The target is the bacterial signal transduction protein TRAP: MYIVTNRIKMKKGFAEKFAPMFTKGGALQEMKGFIKVETWNIQDIEDNDELHVNMWWETLEDFEVWKNSDAFKQAHNRGDSSKDQGESPMLGSEIVVAKVETTTE

The starting binder is a nanobody (VHH): EVQLVESGGGLVQPGGSLRLSCTTSTSLSGLFMVGWYRQAPGKQRELVASIYSGDITYYADSMKGRFTISRDNARNTVFLEMNNLTTEDTAVYYCNANPNPWRPGADNYWGQGTQVTVSS

Backbone model:
């Protein structure tokens, strides 16, 4: 079992606003190997907000199938990261992958 | 591939208003973010406004109060209402889409742009 986390740094006040969009029901809940999604509004940060979007998957392969099944996976990428240096409520993000080794209830 | 088509640009007098439209080839409800950027001659491209899934909006500080971003999911269209225009708003306005927050920086689509000219 794996946890895939998107650690999203945001301008102050935006984590609460964005959190519901990541836990709406839909196609994600129907994917093979999907277990749950949960958002964490990280506390005790002074200068910004940080939202962690945590997805539990049975296997990483199942996550990769979902990530690549996006309607836009074959989409042309014209992104130029130097051109995207503008004002935004999203300040940065990082994907972290962890294997669940042990659990207690 | 996401195709973006801008419209509504043109010539307008100072103090006037314009409404820009960006029509997407895919469902808006499947897009994480759609935004408007502009580029004046000799200047860098800058954010004007963005709208996120769930109708969360963001405006560049210099645009607050004059511009309004909105969307119509039934028409797959994002709008930019521009009011009290000045000659400094003269630029090419580009629609931009980022469809997936789990692929940051990888799936960034741009339209061809629409010219807005504010002149007497």
């Amino acid at each position: 079992m794996y946890i895939v986390t998107n650690r999203i740094k945001m301008k102050k006040g935006f984590a609460e606003k964005f959190a519901p969009m990541f836990t709406k029901g839909g196609a994600l809940q129907e994917m093979k190997g999907f277990i749950k999604v949960e958002t964490w509004n990280i506390q005790d940060i002074e200068d910004n907000d940080e939202l962690h979007v945590n997805m539990w998957w049975e296997t990483l392969e199942d996550f990769e199938v979902w990530k690549n099944s996006d309607a836009f996976k074959q989409a042309h990428n014209r992104g130029d990261s130097s051109k995207d240096q503008g004002e935004s409520p999203m300040l940065g993000s990082e994907i972290v992958v962890a294997k669940v080794e042990t659990t207690t209830e | 591939e996401v195709q973006l088509v801008e419209s509504g640009g043109g010539l307008v007098q100072p103090g006037g208003s314009l409404r820009l439209s960006c029509t997407t080839s895919t469902s808006l409800s499947g897009l994480f973010m759609v935004g408007w950027y502009r580029q004046a001659p000799g200047k860098q491209r800058e954010l004007v406004a963005s709208i996120y899934s769930g109708d969360i909006t963001y405006y560049a500080d210099s645009m607050k109060g004059r511009f309004t971003i909105s969307r119509d999911n039934a028409r797959n269209t994002v709008f930019l209402e521009m009011n009290n225009l000045t000659t400094e708003d003269t630029a090419v306005y580009y629609c931009n889409a980022n469809p997936n927050p789990w692929r940051p920086g990888a799936d960034n689509y741009w339209g061809q742009g629409t010219q807005v000219t504010v002149s007497s």

The site on the target combines a hydrophobic helical surface (Phe18, Met21, Phe22, Trp66, Phe72), strand residues such as Asn6, Val53 and Met55, and loops carrying Lys11, Phe14 and the stretch from Lys73 to Met90. Nanobody numbering is sequential along the chain. All structures and mutation effects described here come from computational prediction, not measurement. Each mutant is compared with the template, the best design up to that point.

Y58L alters a CDR2 tyrosine that hydrogen-bonds to target Lys11 and Glu87 and also lies against Phe14, Ser88 and Pro89. Predicted binding falls sharply relative to the template. The mutant has no reliable pose, so its contacts cannot be read. Leucine lacks both the hydroxyl and the flat ring, which probably anchor this edge of the interface.

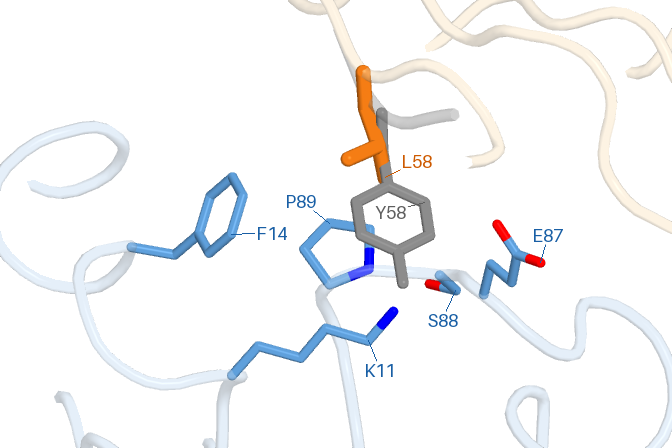
Y58L beside target Lys11, Phe14, Glu87, Ser88 and Pro89, with the old side chain gray, the new one orange and target residues blue. Only one of the repeated predictions is pictured each time, with dashes for its possible hydrogen bonds; the text goes by what most predictions agree on, which may be fewer bonds.

N108G removes a CDR3 side chain that only grazes target His76 and Asn77. The mutation appears to have no effect on predicted binding. The pose shifts, Gly108 brushes target Gln74, Ala75, Asn77 and Arg78, and binder Asp61 settles against Glu87. The asparagine seems to contribute little.

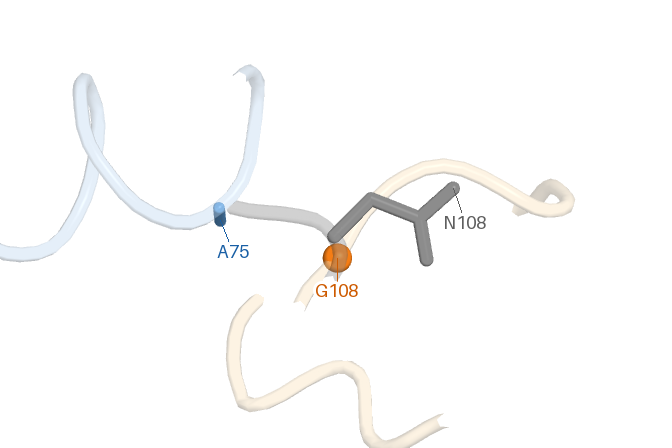
N108G near target Ala75, with the old binder laid onto the new pose.

N108Y replaces the same asparagine, at the fringe of target His76 and Asn77, with an aromatic ring. This mutant is predicted to bind more strongly and becomes the template. Tyr108 itself only skims target Asn77 and Arg78, but the pose moves and framework Tyr37 of the binder meets Gln85. The benefit may therefore be indirect.

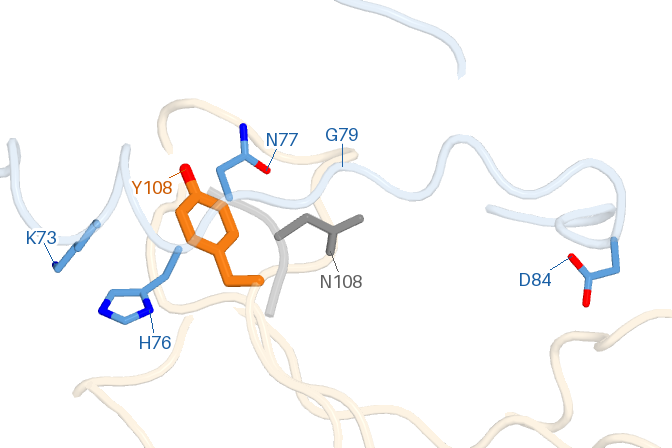
N108Y with target Lys73, His76, Asn77, Gly79 and Asp84.

P101K changes a CDR3 proline that rests on target Phe22. The computed effect is beneficial, and the mutation is carried forward. Lys101 keeps Phe22, adds packing on Met21 and hydrogen-bonds to the Met21 backbone, while binder Trp102 gains contact with target Leu28. Lysine plausibly suits the spot because its aliphatic stem covers hydrophobic residues while its amine can reach a carbonyl.

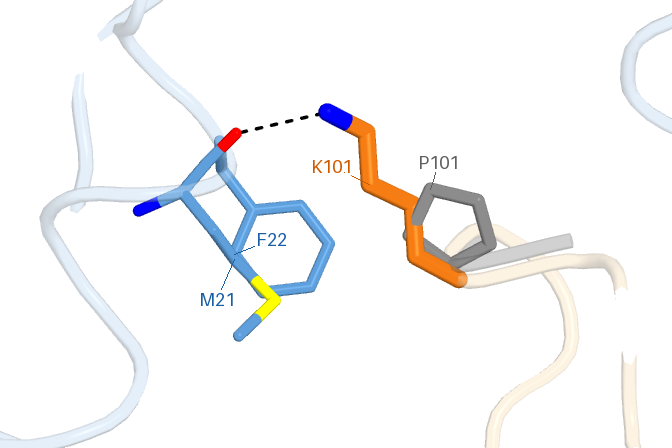
P101K with target Met21 and Phe22.

F32M replaces a CDR1 ring that, in the current template, sits against target Phe18, Met21 and Met90. Modelled engagement of the target weakens. Met32 retains only Met21, and binder Trp102 loses target Phe72. A slender, flexible chain probably cannot span this hydrophobic patch as the ring does.

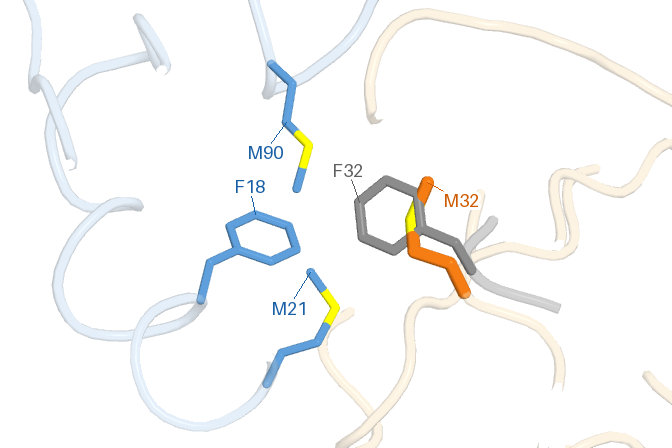
F32M with target Phe18, Met21 and Met90.

F32L and Y109R together replace that ring on target Phe18, Met21 and Met90 and a CDR3 tyrosine touching Ala75. Predicted binding is down against the template. Leu32 keeps both methionines but not Phe18, and Arg109 finds no stable partner. Binder Lys101 also leaves target Phe22, and Trp102 leaves Phe72. Lost aromatic packing is a likely cause, though the two mutations cannot be separated.

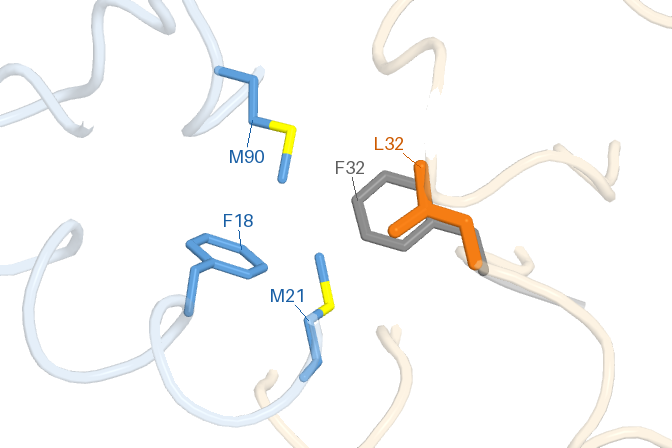
F32L with target Phe18, Met21 and Met90.

Y58I puts a branched aliphatic residue in place of the tyrosine bonded to target Lys11 and Glu87. The change appears to impair predicted binding. Ile58 still packs on Phe14 and Pro89 but makes no hydrogen bonds, and binder Ile56 loses Phe14. As with leucine, hydrophobicity alone seems insufficient beside these charged residues.

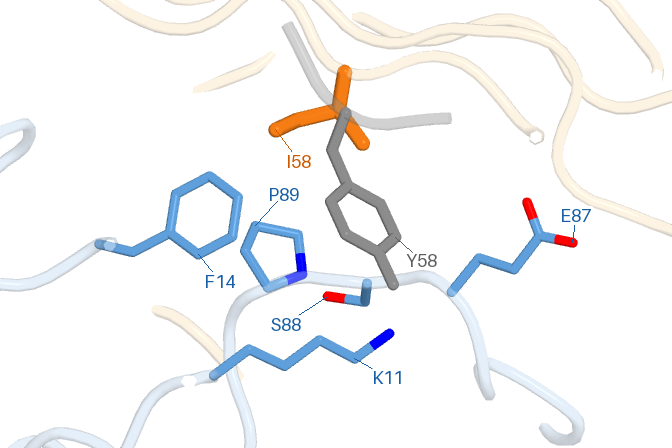
Y58I with target Lys11, Phe14, Glu87, Ser88 and Pro89.

D107L and Y108G alter neighbors in CDR3: Asp107 rests on target Ala75, and Tyr108 now lightly touches Ala75, His76, Asn77 and Gln85. The double mutant is expected to bind about as strongly as the template, which is retained. Both new residues make only glancing contacts, while binder Pro99 picks up target Ala75. Neither original side chain seems essential, although opposing effects could cancel.

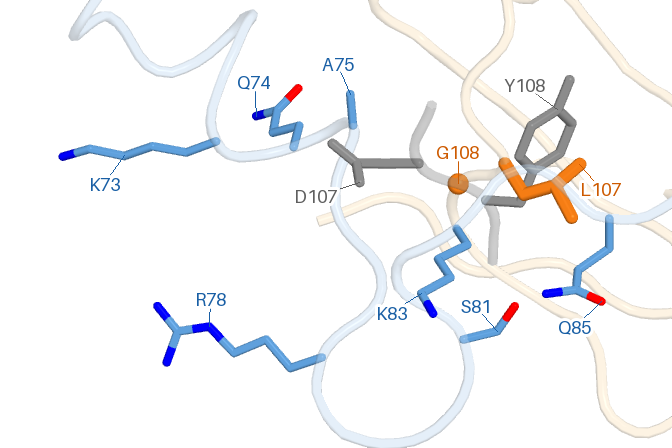
D107L and Y108G near target Gln74, Ala75, Arg78, Lys83 and Gln85.

D107H changes only the aspartate lying on target Ala75. The prediction rates it inconsequential. His107 brushes Ala75 and Asn77, and binder Tyr108 moves onto Ala75. A negative charge is apparently not required here.

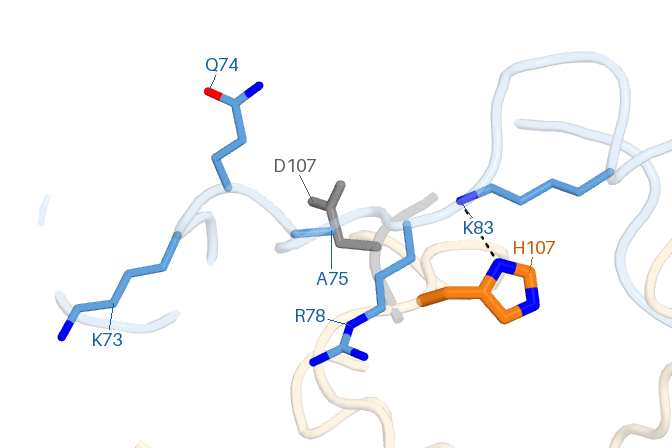
D107H with target Lys73, Gln74, Ala75, Arg78 and Lys83.

F32P and Y58P substitute proline for the ring on target Phe18, Met21 and Met90 and for the tyrosine bonded to Lys11 and Glu87. Computed engagement drops steeply, and no dependable pose emerges. Two aromatic side chains are lost at once, and proline may also distort the backbone, so the damage cannot be apportioned.

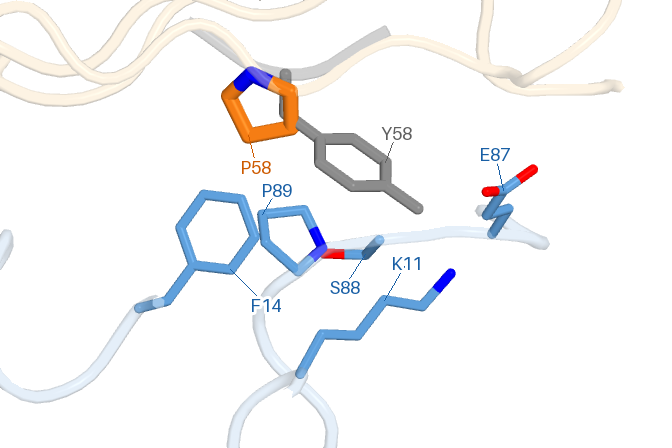
Y58P with target Lys11, Phe14, Glu87, Ser88 and Pro89, the mutant laid onto the earlier design's pose.

Y108R places a positive charge where the tyrosine skims target Ala75, His76, Asn77 and Gln85. Predicted binding is flat against the template. Arg108 forms a salt bridge with target Glu87, binder Tyr37 hydrogen-bonds to the same glutamate, and Tyr109 bonds to the Gln74 backbone. However, binder Leu47 and Tyr58 lose Glu87, so the new interactions seem merely to replace old ones.

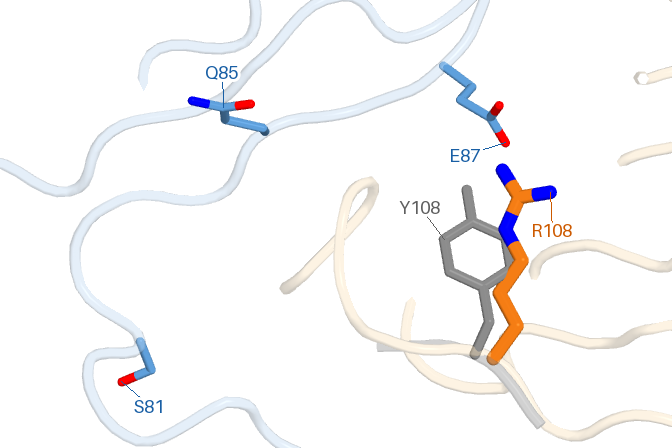
Y108R with target Ser81, Gln85 and Glu87.

W102I shrinks a CDR3 tryptophan that packs among target Phe22, Leu28, Val53, Trp66, Ala71 and Phe72, with a backbone hydrogen bond to Asn6. The mutation appears to impair predicted binding severely. Ile102 keeps the backbone bond but packs only on Trp66. The pose shifts, and binder Lys101 loses Phe22 and its bond to Met21. Isoleucine is probably too small for a pocket that the indole fills.

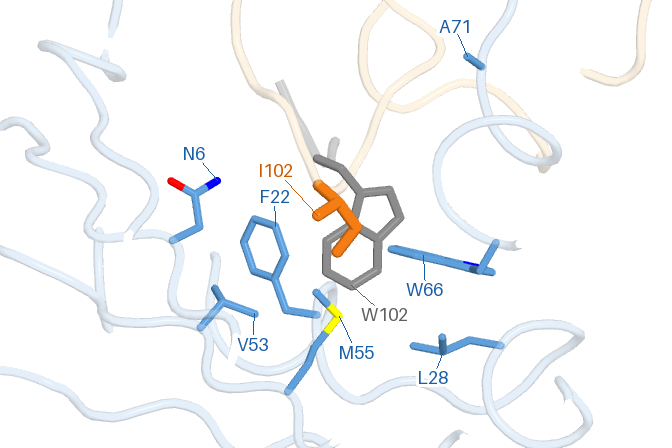
W102I with target Asn6, Phe22, Leu28, Val53, Met55, Trp66 and Ala71.

K101L replaces the lysine that covers target Met21 and Phe22 and bonds to the Met21 backbone. This mutant is predicted to bind less strongly than the template. Leu101 preserves the packing but not the hydrogen bond, and binder Trp102 loses target Phe72. Since proline also lacks that bond, the amine is a plausible source of lysine's advantage.

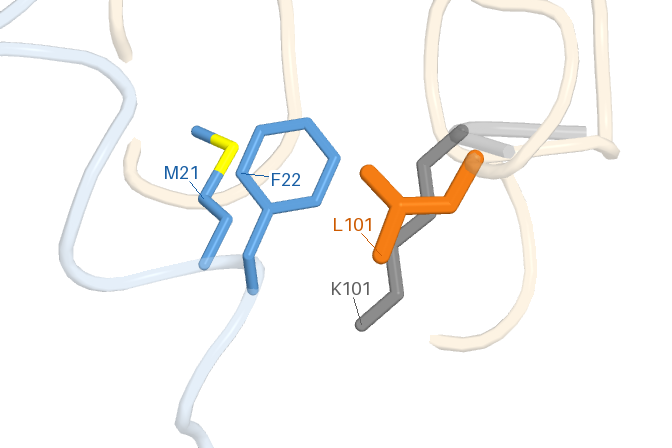
K101L with target Met21 and Phe22.

Y108P constrains the backbone at the tyrosine bordering target Ala75 to Asn77 and Gln85. The computed effect is negligible. Pro108 has no persistent target contact, the pose shifts, and binder Leu47 and Tyr58 release Glu87. The contacts do not explain why these losses are tolerated.

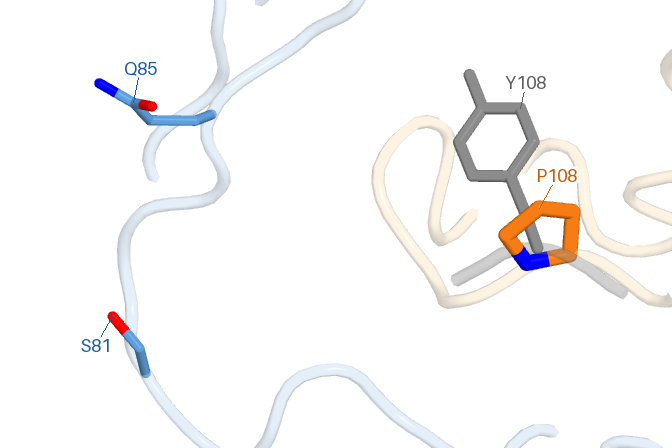
Y108P with target Ser81 and Gln85.

Y108E introduces a negative charge at this same loosely contacting tyrosine. Modelled engagement of the target declines. Glu108 gains a salt bridge with target Lys83 and a backbone hydrogen bond with His76, but binder Trp102 loses Phe72 and Pro104 loses Ile8. The peripheral gains may come at the expense of hydrophobic packing elsewhere in CDR3.

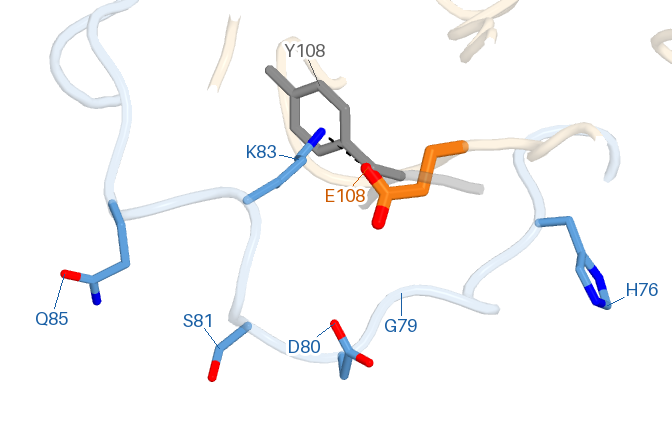
Y108E with target His76, Gly79, Asp80, Ser81, Lys83 and Gln85.

Y108Q exchanges the tyrosine and its light contacts around target His76 for a neutral amide. Predicted binding is lower than for the template. Gln108 holds no steady contact with the target, but neither does the tolerated proline, so the cause is unclear.

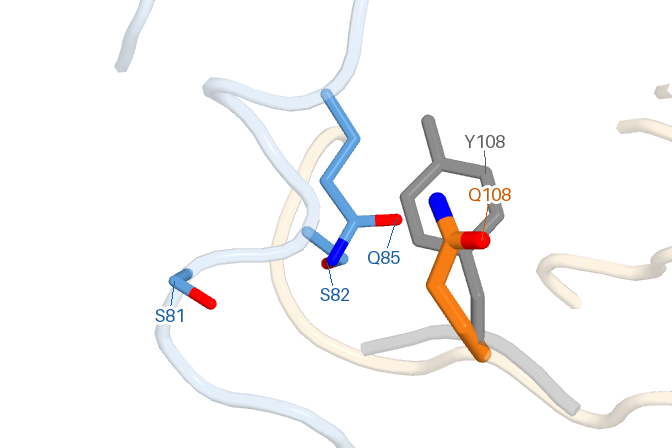
Y108Q with target Ser81, Ser82 and Gln85.

Y108L substitutes an aliphatic side chain for that ring at the edge of target Ala75 to Asn77 and Gln85. It appears to leave predicted binding unchanged. Leu108 grazes Ala75 through Arg78, and binder Tyr58 loses its hydrogen bond to Glu87. Position 108 does not seem to need an aromatic residue.

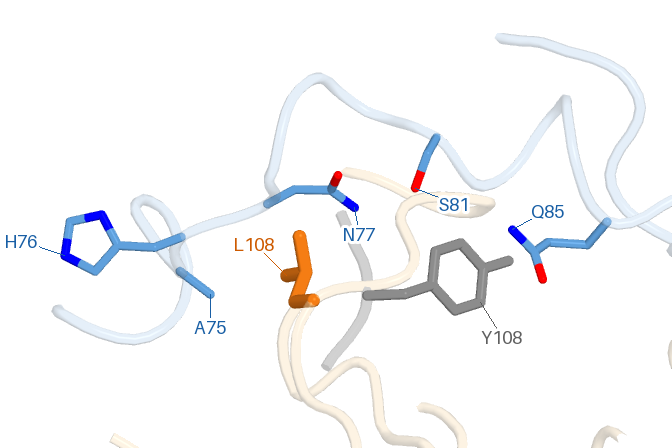
Y108L with target Ala75, His76, Asn77, Ser81 and Gln85.

F32H and N100D change the ring on target Phe18, Met21 and Met90 and a CDR3 asparagine that hydrogen-bonds to the Ala71 backbone. The mutant is expected to bind far less strongly than the template. His32 keeps only Met21, and Asp100 has no lasting contact. In the shifted pose, binder Ile56 loses target Phe14 and Trp102 loses Phe72. Either mutation could be responsible: histidine is polar for this patch, and aspartate cannot donate a side-chain bond to a carbonyl.

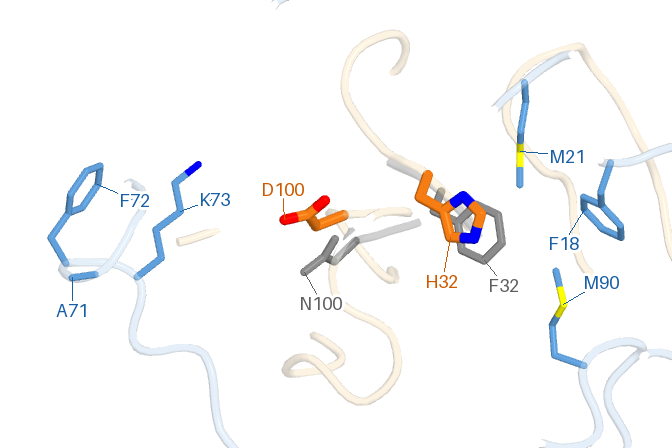
F32H and N100D with target Phe18, Met21, Ala71, Phe72, Lys73 and Met90.

G105T and Y108G modify a CDR3 glycine that just reaches target Met90 and the tyrosine skimming Ala75 to Asn77 and Gln85. The computed effect is beneficial, and this mutant becomes the template. Thr105 packs on target Met90 and Gly92, while Gly108 remains marginal. Binder Tyr37 now rests on target Lys83, and the Asp107 backbone hydrogen-bonds to it. Threonine may fill space that glycine left empty, but it is not tested alone, so the gain belongs to the pair.

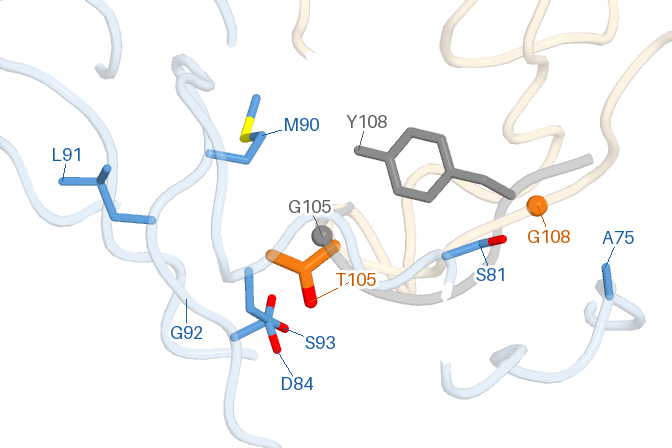
G105T and Y108G with target Ala75, Ser81, Asp84, Met90, Leu91, Gly92 and Ser93.

The best design overall carries P101K, G105T and N108G, the last reached by way of tyrosine. Its predicted binding is far better than that of the starting nanobody, and the modelled interface is moderately confident.

Its sequence is: EVQLVESGGGLVQPGGSLRLSCTTSTSLSGLFMVGWYRQAPGKQRELVASIYSGDITYYADSMKGRFTISRDNARNTVFLEMNNLTTEDTAVYYCNANPNKWRPTADGYWGQGTQVTVSS

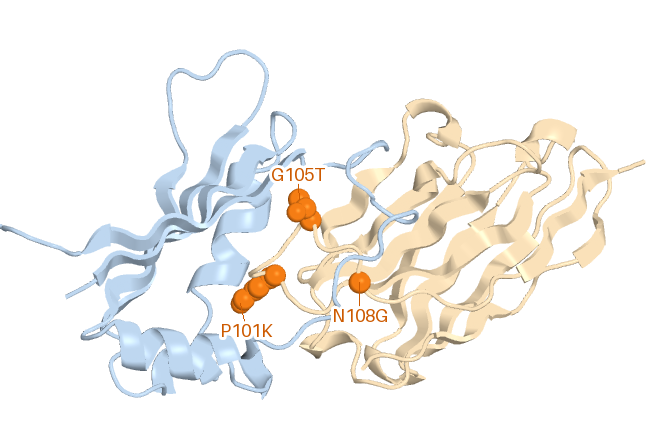
The final complex, with the target pale blue, the binder pale orange and side chains that differ from the start as orange spheres.

The predictions favor a binder built around three aromatic residues. Trp102 fills the target pocket lined by Phe22, Leu28, Val53, Met55, Trp66 and Phe72. Tyr58 combines ring packing on target Phe14 and Pro89 with hydrogen bonds to Lys11 and Glu87. Phe32 covers target Phe18 and Met21. Every mutant that replaces one of these fares worse, which argues against smaller aliphatic residues, proline or a more polar ring in their place.

Around this core, the predictions favor lysine at binder position 101, where a long side chain can both pack on target Met21 and bond to its backbone. Threonine at 105, lying on target Met90 and Gly92, is favored together with glycine at 108. Asn100 and Tyr109 are prudent to keep, although each is changed only alongside Phe32. Positions 107 and 108 face the target's loop around Ala75 and accept varied side chains, but glutamate and glutamine at 108 are disfavored. Salt bridges from that position bring no predicted gain, and changes that draw binder Trp102 away from target Phe72 repeatedly accompany weaker predicted binding.